# Substitutions in a minibinder against serine O-acetyltransferase

The target is serine O-acetyltransferase from Bacillus.

Target sequence: HILYKLDIPLMPRLMSEYAHSKTGIDIHPGAKIDTNFFIDHGTGIVIGQTSIIGKNVKIYQGVTLGALSIKNSNKYNQTEKQRHPTIEDDVTIYAGATILGGDTIIGRGTVIGGNVWVTKSIPSYSKVVNLPNIQIQSSRL

Starting minibinder: ESDVDEFFHQARIFAQVMIQARGGGSGDAETEERFEQAMRFLKRARRTAGDDPRDLQRVFRELIRFVERLLQ

Co-folded model of the target and the binder:
Amino acid sequence: HILYKLDIPLMPRLMSEYAHSKTGIDIHPGAKIDTNFFIDHGTGIVIGQTSIIGKNVKIYQGVTLGALSIKNSNKYNQTEKQRHPTIEDDVTIYAGATILGGDTIIGRGTVIGGNVWVTKSIPSYSKVVNLPNIQIQSSRL
Amino acid sequence: ESDVDEFFHQARIFAQVMIQARGGGSGDAETEERFEQAMRFLKRARRTAGDDPRDLQRVFRELIRFVERLLQ
């Protein structure tokens, strides 16, 4: 029934848009998210269409699960392929982290530290941290 | 797998986002109770809803009211 298909496909988008407007959390309705998914603060989370998230995953504000379409893109198959990461069970992703790519798997029990940039798979039970190298410059002007 | 299954999957995620973001963080006992209430509502709605888009639109509107009342 054509009318049913038009109405029903719109509702997941409306739910996502309503939640986004109220919370600042942008989860694409295509994302597959398992049980016991936890959000802490949440503002600025972006979860892309083909993301796969396992059980007991916790995500803090500003985290992005995104695509890496340029380097390994097969243009003909992009719409049929997973383009966003897989987050396995018991992973925690701290604020501002960016995880990209459909071949990227964050292994079970891993902790992703704040503001890290991840484009390759991480083994299970790992801890990924960003060690920034900041420069302090005093202005005399 | 069906459009109805996708609707209720997204309704669960919607409830998680709204309740956990508004409830002051993960692990709060009151937040978990509110989420359990929302899940019971969705479970009952799933049992009684057919494939009719009007039923699913009604469920969505009721879910919004339910969640907003829980968060007051």
């Amino acid at each position: 029934h054509i009318l049913y298909k038009l109405d029903i496909p719109l509702m997941p988008r409306l739910m996502s848009e309503y939640a986004h407007s109220k919370t600042g959390i942008d989860i694409h309705p295509g994302a597959k998210i398992d049980t016991n998914f936890f959000i802490d603060h949440g503002t600025g989370i972006v979860i892309g269409q083909t993301s796969i998230i396992g059980k007991n995953v916790k995500i803090y504000q500003g985290v992005t699960l995104g695509a890496l379409s340029i380097k390994n893109s097969n243009k003909y198959n992009q719409t049929e392929k997973q383009r966003h990461p897989t987050i396995e069970d018991d992973v925690t992703i701290y604020a501002g982290a960016t995880i990209l790519g459909g071949d990227t798997i964050i292994g079970r029990g891993t902790v992703i530290g704040g503001n890290v940039w991840v484009t390759k798979s991480i083994p299970s039970y790992s801890k990924v941290v960003n060690l920034p190298n900041i420069q302090i410059q005093s202005s005399r002007l | 797998e069906s459009d109805v299954d996708e609707f209720f999957h997204q309704a669960r995620i919607f409830a998680q986002v709204m309740i956990q973001a508004r409830g002051g963080g993960s692990g709060d006992a009151e937040t978990e109770e509110r989420f359990e209430q929302a899940m019971r509502f969705l479970k009952r709605a799933r049992r009684t809803a057919g494939d009719d888009p009007r039923d699913l639109q009604r469920v969505f509107r009721e879910l919004i009211r339910f969640v907003e009342r829980l968060l007051q």

All structures and binding effects described here are computed predictions rather than measurements.

## Round 1: F60W

F60W, in binder helix 3, is expected to reduce affinity relative to the starting design. The phenylalanine rests against L14 and M15 on a target helix, while the tryptophan variant cannot be placed reliably on the target. The larger ring may be too bulky for this nonpolar patch. The starting design remains the running best.

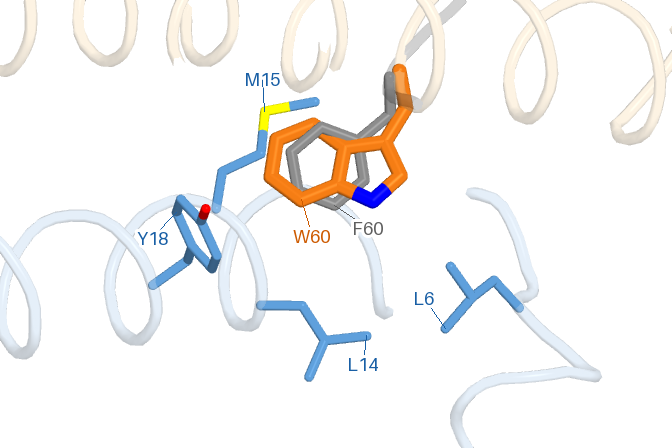
F60W beside target L6, L14, M15 and Y18, with the old side chain in gray, the new one in orange and target residues in blue. The close-ups each come from a single predicted structure, whose polar contacts are dashed; the text counts only contacts that most of the models share.

## Round 2: M18E

With M18E in binder helix 1, computed binding goes down sharply. The methionine lies against target Y18, A19 and K22, and the glutamate variant yields no dependable bound structure. Although a nearby lysine might seem to invite an acid, the result suggests that nonpolar packing matters more here and that a charge is costly to bury. The binder keeps M18.

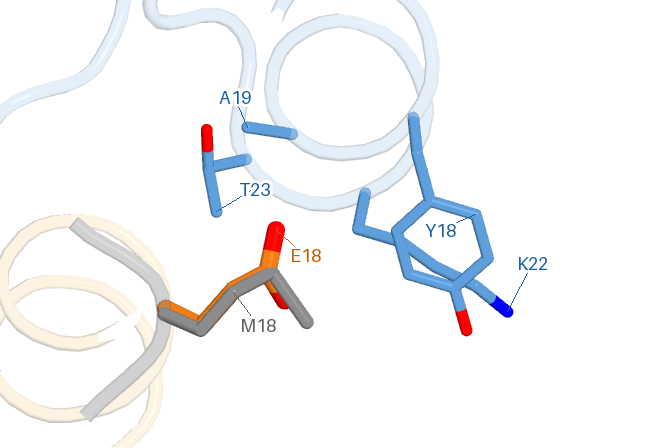
M18E with target Y18, A19, K22 and T23.

## Round 3: R54E

R54E reverses a charge in binder helix 3 and leaves predicted affinity about the same. Neither arginine nor glutamate holds a steady contact with the target in this design, which fits the lack of an effect. The substitution is not carried forward.

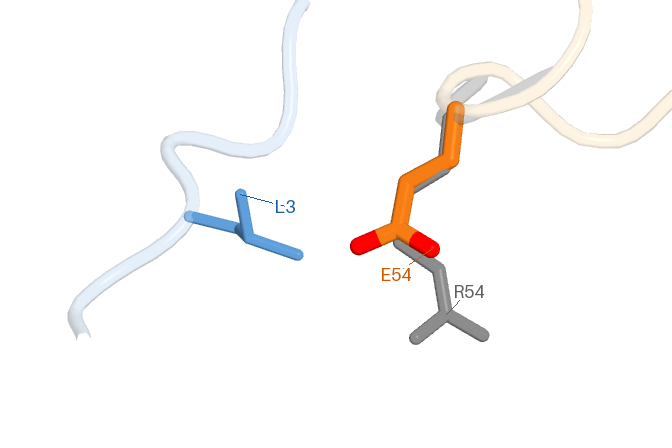
R54E with target L3.

## Round 4: Q10F

Q10F, in binder helix 1, is expected to enhance affinity greatly. The glutamine touches target P12 and P29 and hydrogen-bonds to the P29 backbone. Phenylalanine gives up that bond but stays against both prolines and also reaches target M15, S16 and I27. Elsewhere, binder D3 gains contact with target P9.

The ring appears to fill a largely nonpolar recess between the target helix and the following loop, which probably more than repays the lost hydrogen bond. The Q10F design becomes the running best.

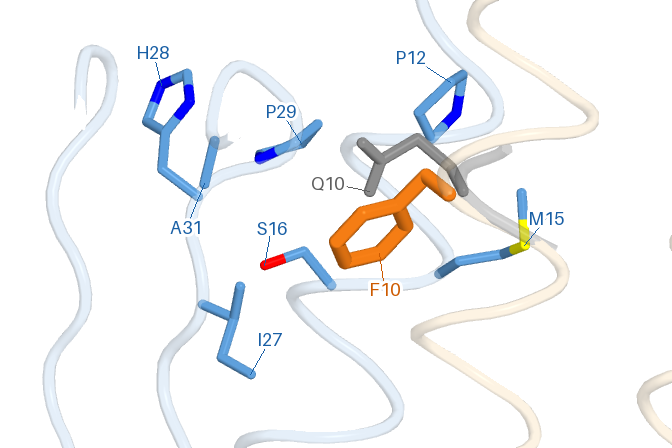
Q10F among target P12, M15, S16, I27 and P29.

## Round 5: F60W

When F60W is added to the Q10F design, computed binding goes down. Phenylalanine here contacts target L3, L14 and M15, whereas tryptophan retains only L14 and M15. Binder A11 also loses its contact with target M15, and binder Q57 loses a hydrogen bond to the backbone of target L6. These losses suggest that the bulky indole disturbs the fit around it. The running best keeps F60.

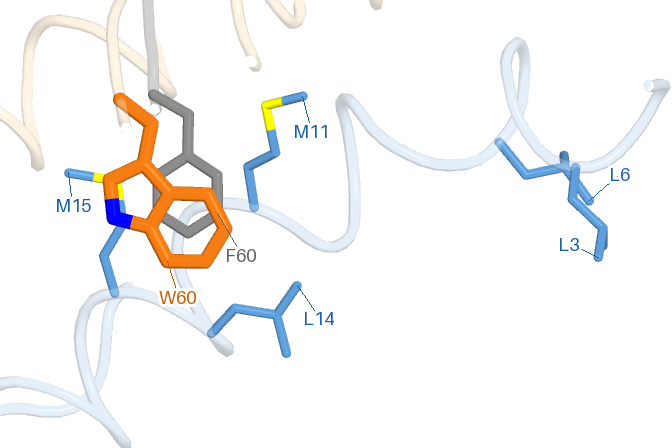
F60W with target L3, L6, M11, L14 and M15.

## Round 6: L56F

L56F, in binder helix 3, is expected to reduce affinity. Leucine sits against target I8 and M11, but phenylalanine meets only I8. The binder also loses the packing of A11 on target M15 and of P53 on target I8, along with the bond from Q57 to the target L6 backbone. Binder R22 gains contact with target T23, apparently too little to compensate. A rigid ring seems to fit this spot less well than a branched aliphatic chain, and L56 stays.

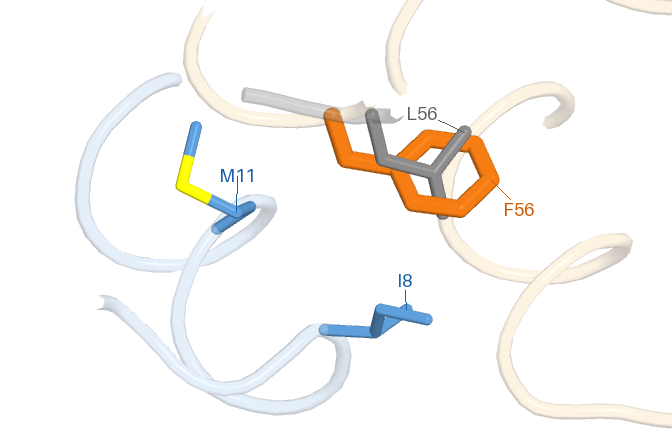
L56F next to target I8 and M11.

## Round 7: E6D

Computed binding holds roughly level with E6D in binder helix 1. Glutamate and aspartate both merely graze target P12, so shortening the side chain while keeping its charge probably alters little. The running best is unchanged.

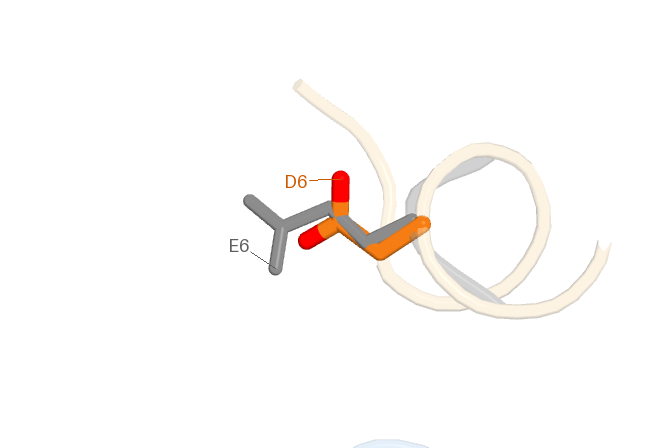
E6D, with no target residue near enough to be drawn.

## Round 8: F14Y

F14Y adds a hydroxyl to a ring in binder helix 1, and computed binding goes down steeply. Both rings lie against target M15, Y18 and A19. Nearby, binder M18 loses contact with target Y18, while binder R22 gains contact with target T23.

These modest shifts do not fully explain so large a drop. One possibility is that the hydroxyl is buried without a good hydrogen-bond partner. The binder retains F14.

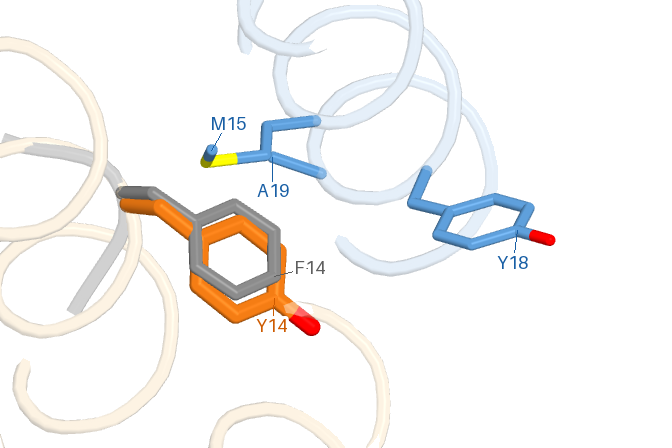
F14Y against target M15, Y18 and A19.

## Round 9: E68F

Near the end of binder helix 3, E68F is expected to reduce affinity greatly. The glutamate hydrogen-bonds to target Y18, a bond that a phenylalanine side chain cannot replace. The variant has no trustworthy placement on the target, so its contacts are unknown, but losing the tyrosine's polar partner is a plausible cause. E68 stays in the running best.

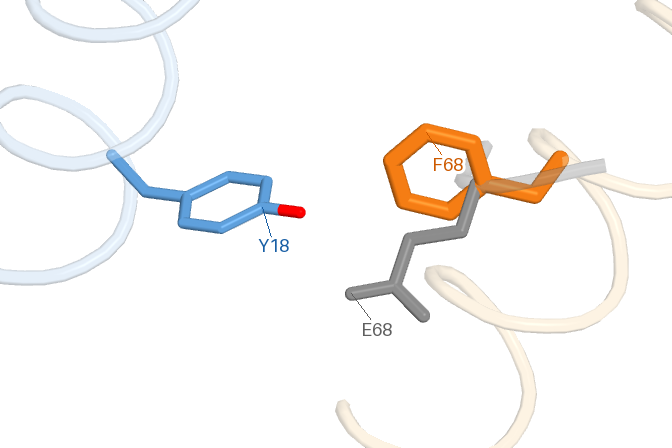
E68F with target Y18.

## Round 10: F7L

After F7L in binder helix 1, computed binding goes down by a wide margin. The phenylalanine presses against target M11 and M15, and with leucine the bound arrangement becomes uncertain. Aromatic rings often pair well with methionine, and leucine, though also nonpolar, may lack the reach and flat face needed here. The substitution is dropped.

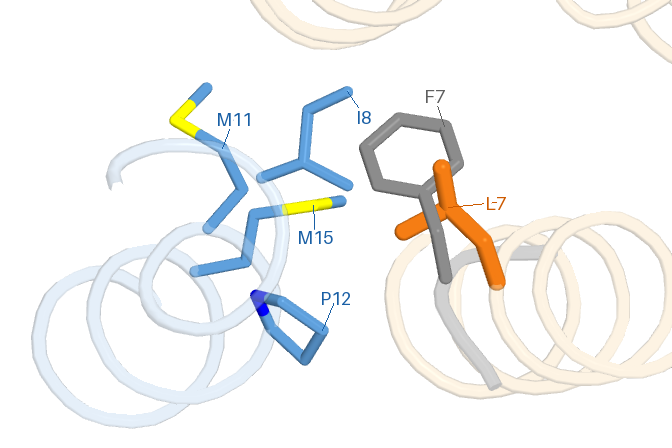
F7L with target I8, M11, P12 and M15.

## Round 11: F60M

F60M, in binder helix 3, is expected to enhance affinity. The phenylalanine contacts target L3, L14 and M15, while methionine settles against target M11 and M15. The benefit seems to come from fit rather than wider coverage: a slim, flexible chain can adapt to a space that suits phenylalanine less well and tryptophan less well still. The running best now carries Q10F and F60M.

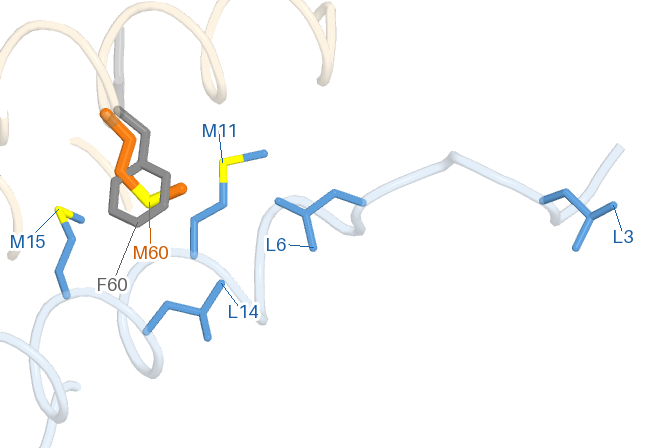
F60M among target L3, L6, M11, L14 and M15.

## Round 12: R54E

With R54E added to the Q10F and F60M design, computed binding goes up. Arginine has no lasting target contact, whereas glutamate lies against target K5. Binder Q20 also picks up contact with target F38.

An acid beside a lysine is plausibly favorable, although the modelled contact is packing rather than a salt bridge. The same substitution is neutral in round 3, so its value appears to depend on the rest of the design. R54E joins the running best.

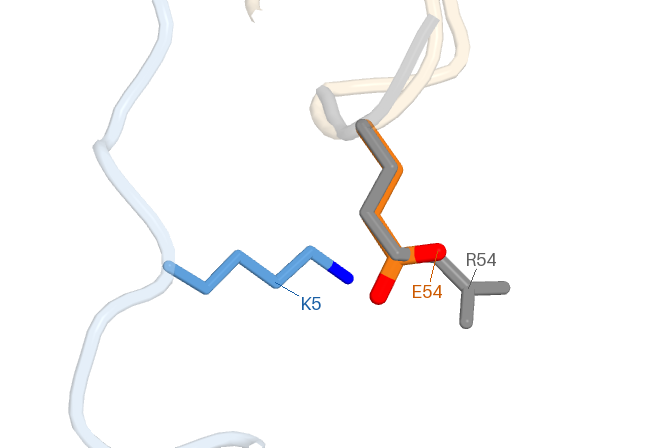
R54E beside target K5.

## Round 13: M60W

M60W, in binder helix 3, is expected to reduce affinity sharply. In the running best, methionine touches target M11, L14 and M15, and tryptophan gives up M11. As in round 5, binder A11 parts from target M15 and binder Q57 loses its bond to the target L6 backbone. The repeated pattern strengthens the inference that an indole crowds this site. The binder keeps M60.

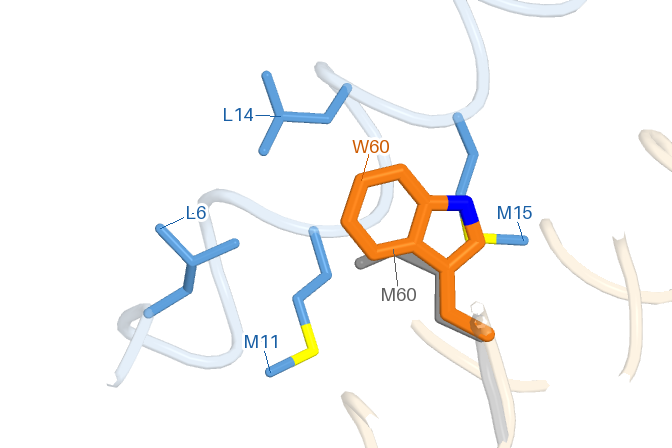
M60W with target L6, M11, L14 and M15.

## Round 14: Q16A

Q16A, in binder helix 1, makes little difference to predicted affinity. Glutamine leans on target F37 and hydrogen-bonds to its backbone, while alanine hardly reaches it. Binder Q20, a helical turn away, switches its hydrogen bond from the backbone of target I39 to that of F37, which may cushion the loss. The running best retains Q16.

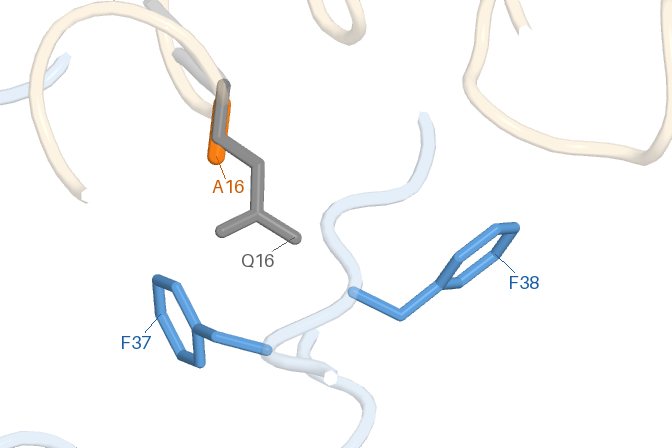
Q16A near target F37 and F38.

## Round 15: E6D

On the current running best, E6D again leaves computed binding essentially unchanged. Either acid only brushes target P12 and K32, consistent with a position on the rim of the interface. Binder S26 loses contact with target F38 at no evident cost. The substitution is not kept.

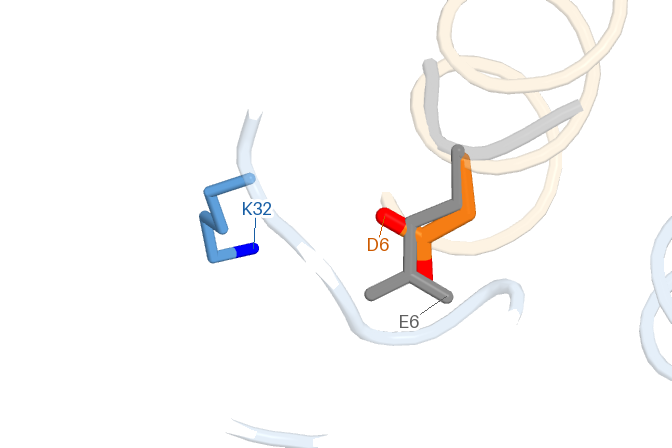
E6D with target K32.

## Round 16: A21G

With A21G in binder helix 1, computed binding goes down drastically. The alanine methyl sits against target T23, whereas glycine only skims target I25 and H41. Farther away, binder A11 loses contact with target M15, and binder M60 with target L14. Glycine removes a packing group and tends to destabilize helices, and either effect could loosen the wider interface. A21 stays.

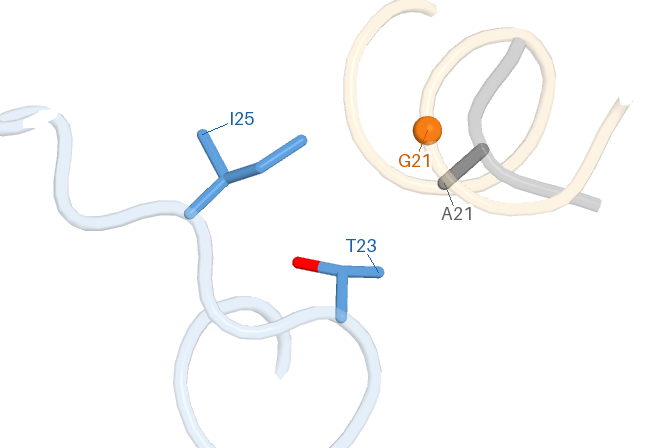
A21G beside target T23 and I25.

## Round 17: D51P

D51P, in the binder loop before helix 3, is expected to leave affinity about where it is. Aspartate and proline each make only glancing contact with target I8, and the loop seems to tolerate the stiffer residue. The running best keeps D51.

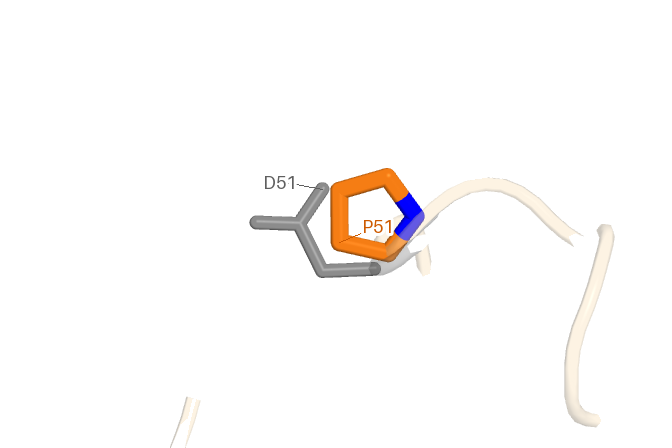
D51P, with no target residue close enough to appear.

## Q10F, F60M and R54E together

The best design overall carries Q10F, F60M and R54E. It is predicted to bind far better than the starting design, and its interface is modelled with confidence.

Final minibinder: ESDVDEFFHFARIFAQVMIQARGGGSGDAETEERFEQAMRFLKRARRTAGDDPEDLQRVMRELIRFVERLLQ

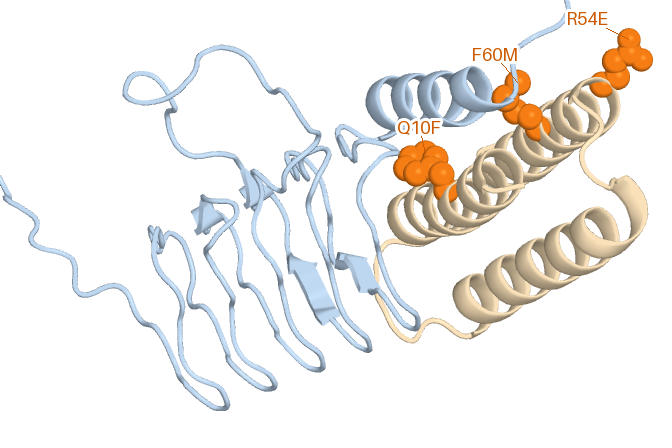
The whole final complex, with the target in pale blue, the binder in pale orange and the side chains from Q10F, R54E and F60M as orange spheres.

## What this target wants from a binder

The predictions favor close nonpolar packing along the target helix that bears M11, M15, Y18 and A19. Binder helix 1 supplies much of it, with phenylalanine preferred over leucine at 7, over glutamine at 10 and over tyrosine at 14. Position 10 gives the largest predicted gain, its ring spanning the target helix and the loop at I27 and P29. Binder M18 and A21 extend the packing to target K22 and T23.

On binder helix 3, the predictions favor nonaromatic chains at 56 and 60, namely leucine and methionine. They also favor glutamate at 68 as a hydrogen-bond partner for target Y18 and, with F10 and M60 in place, glutamate at 54 beside target K5. Binder positions 6, 16 and 51 tolerate the substitutions tried without gaining from them.

The computed results argue against a smaller side chain at binder position 7, a ring hydroxyl at 14, an acid at 18, glycine at 21, tryptophan at 60, and phenylalanine at 56 or 68. Added aromatic bulk appears to pay only where the target has room for it.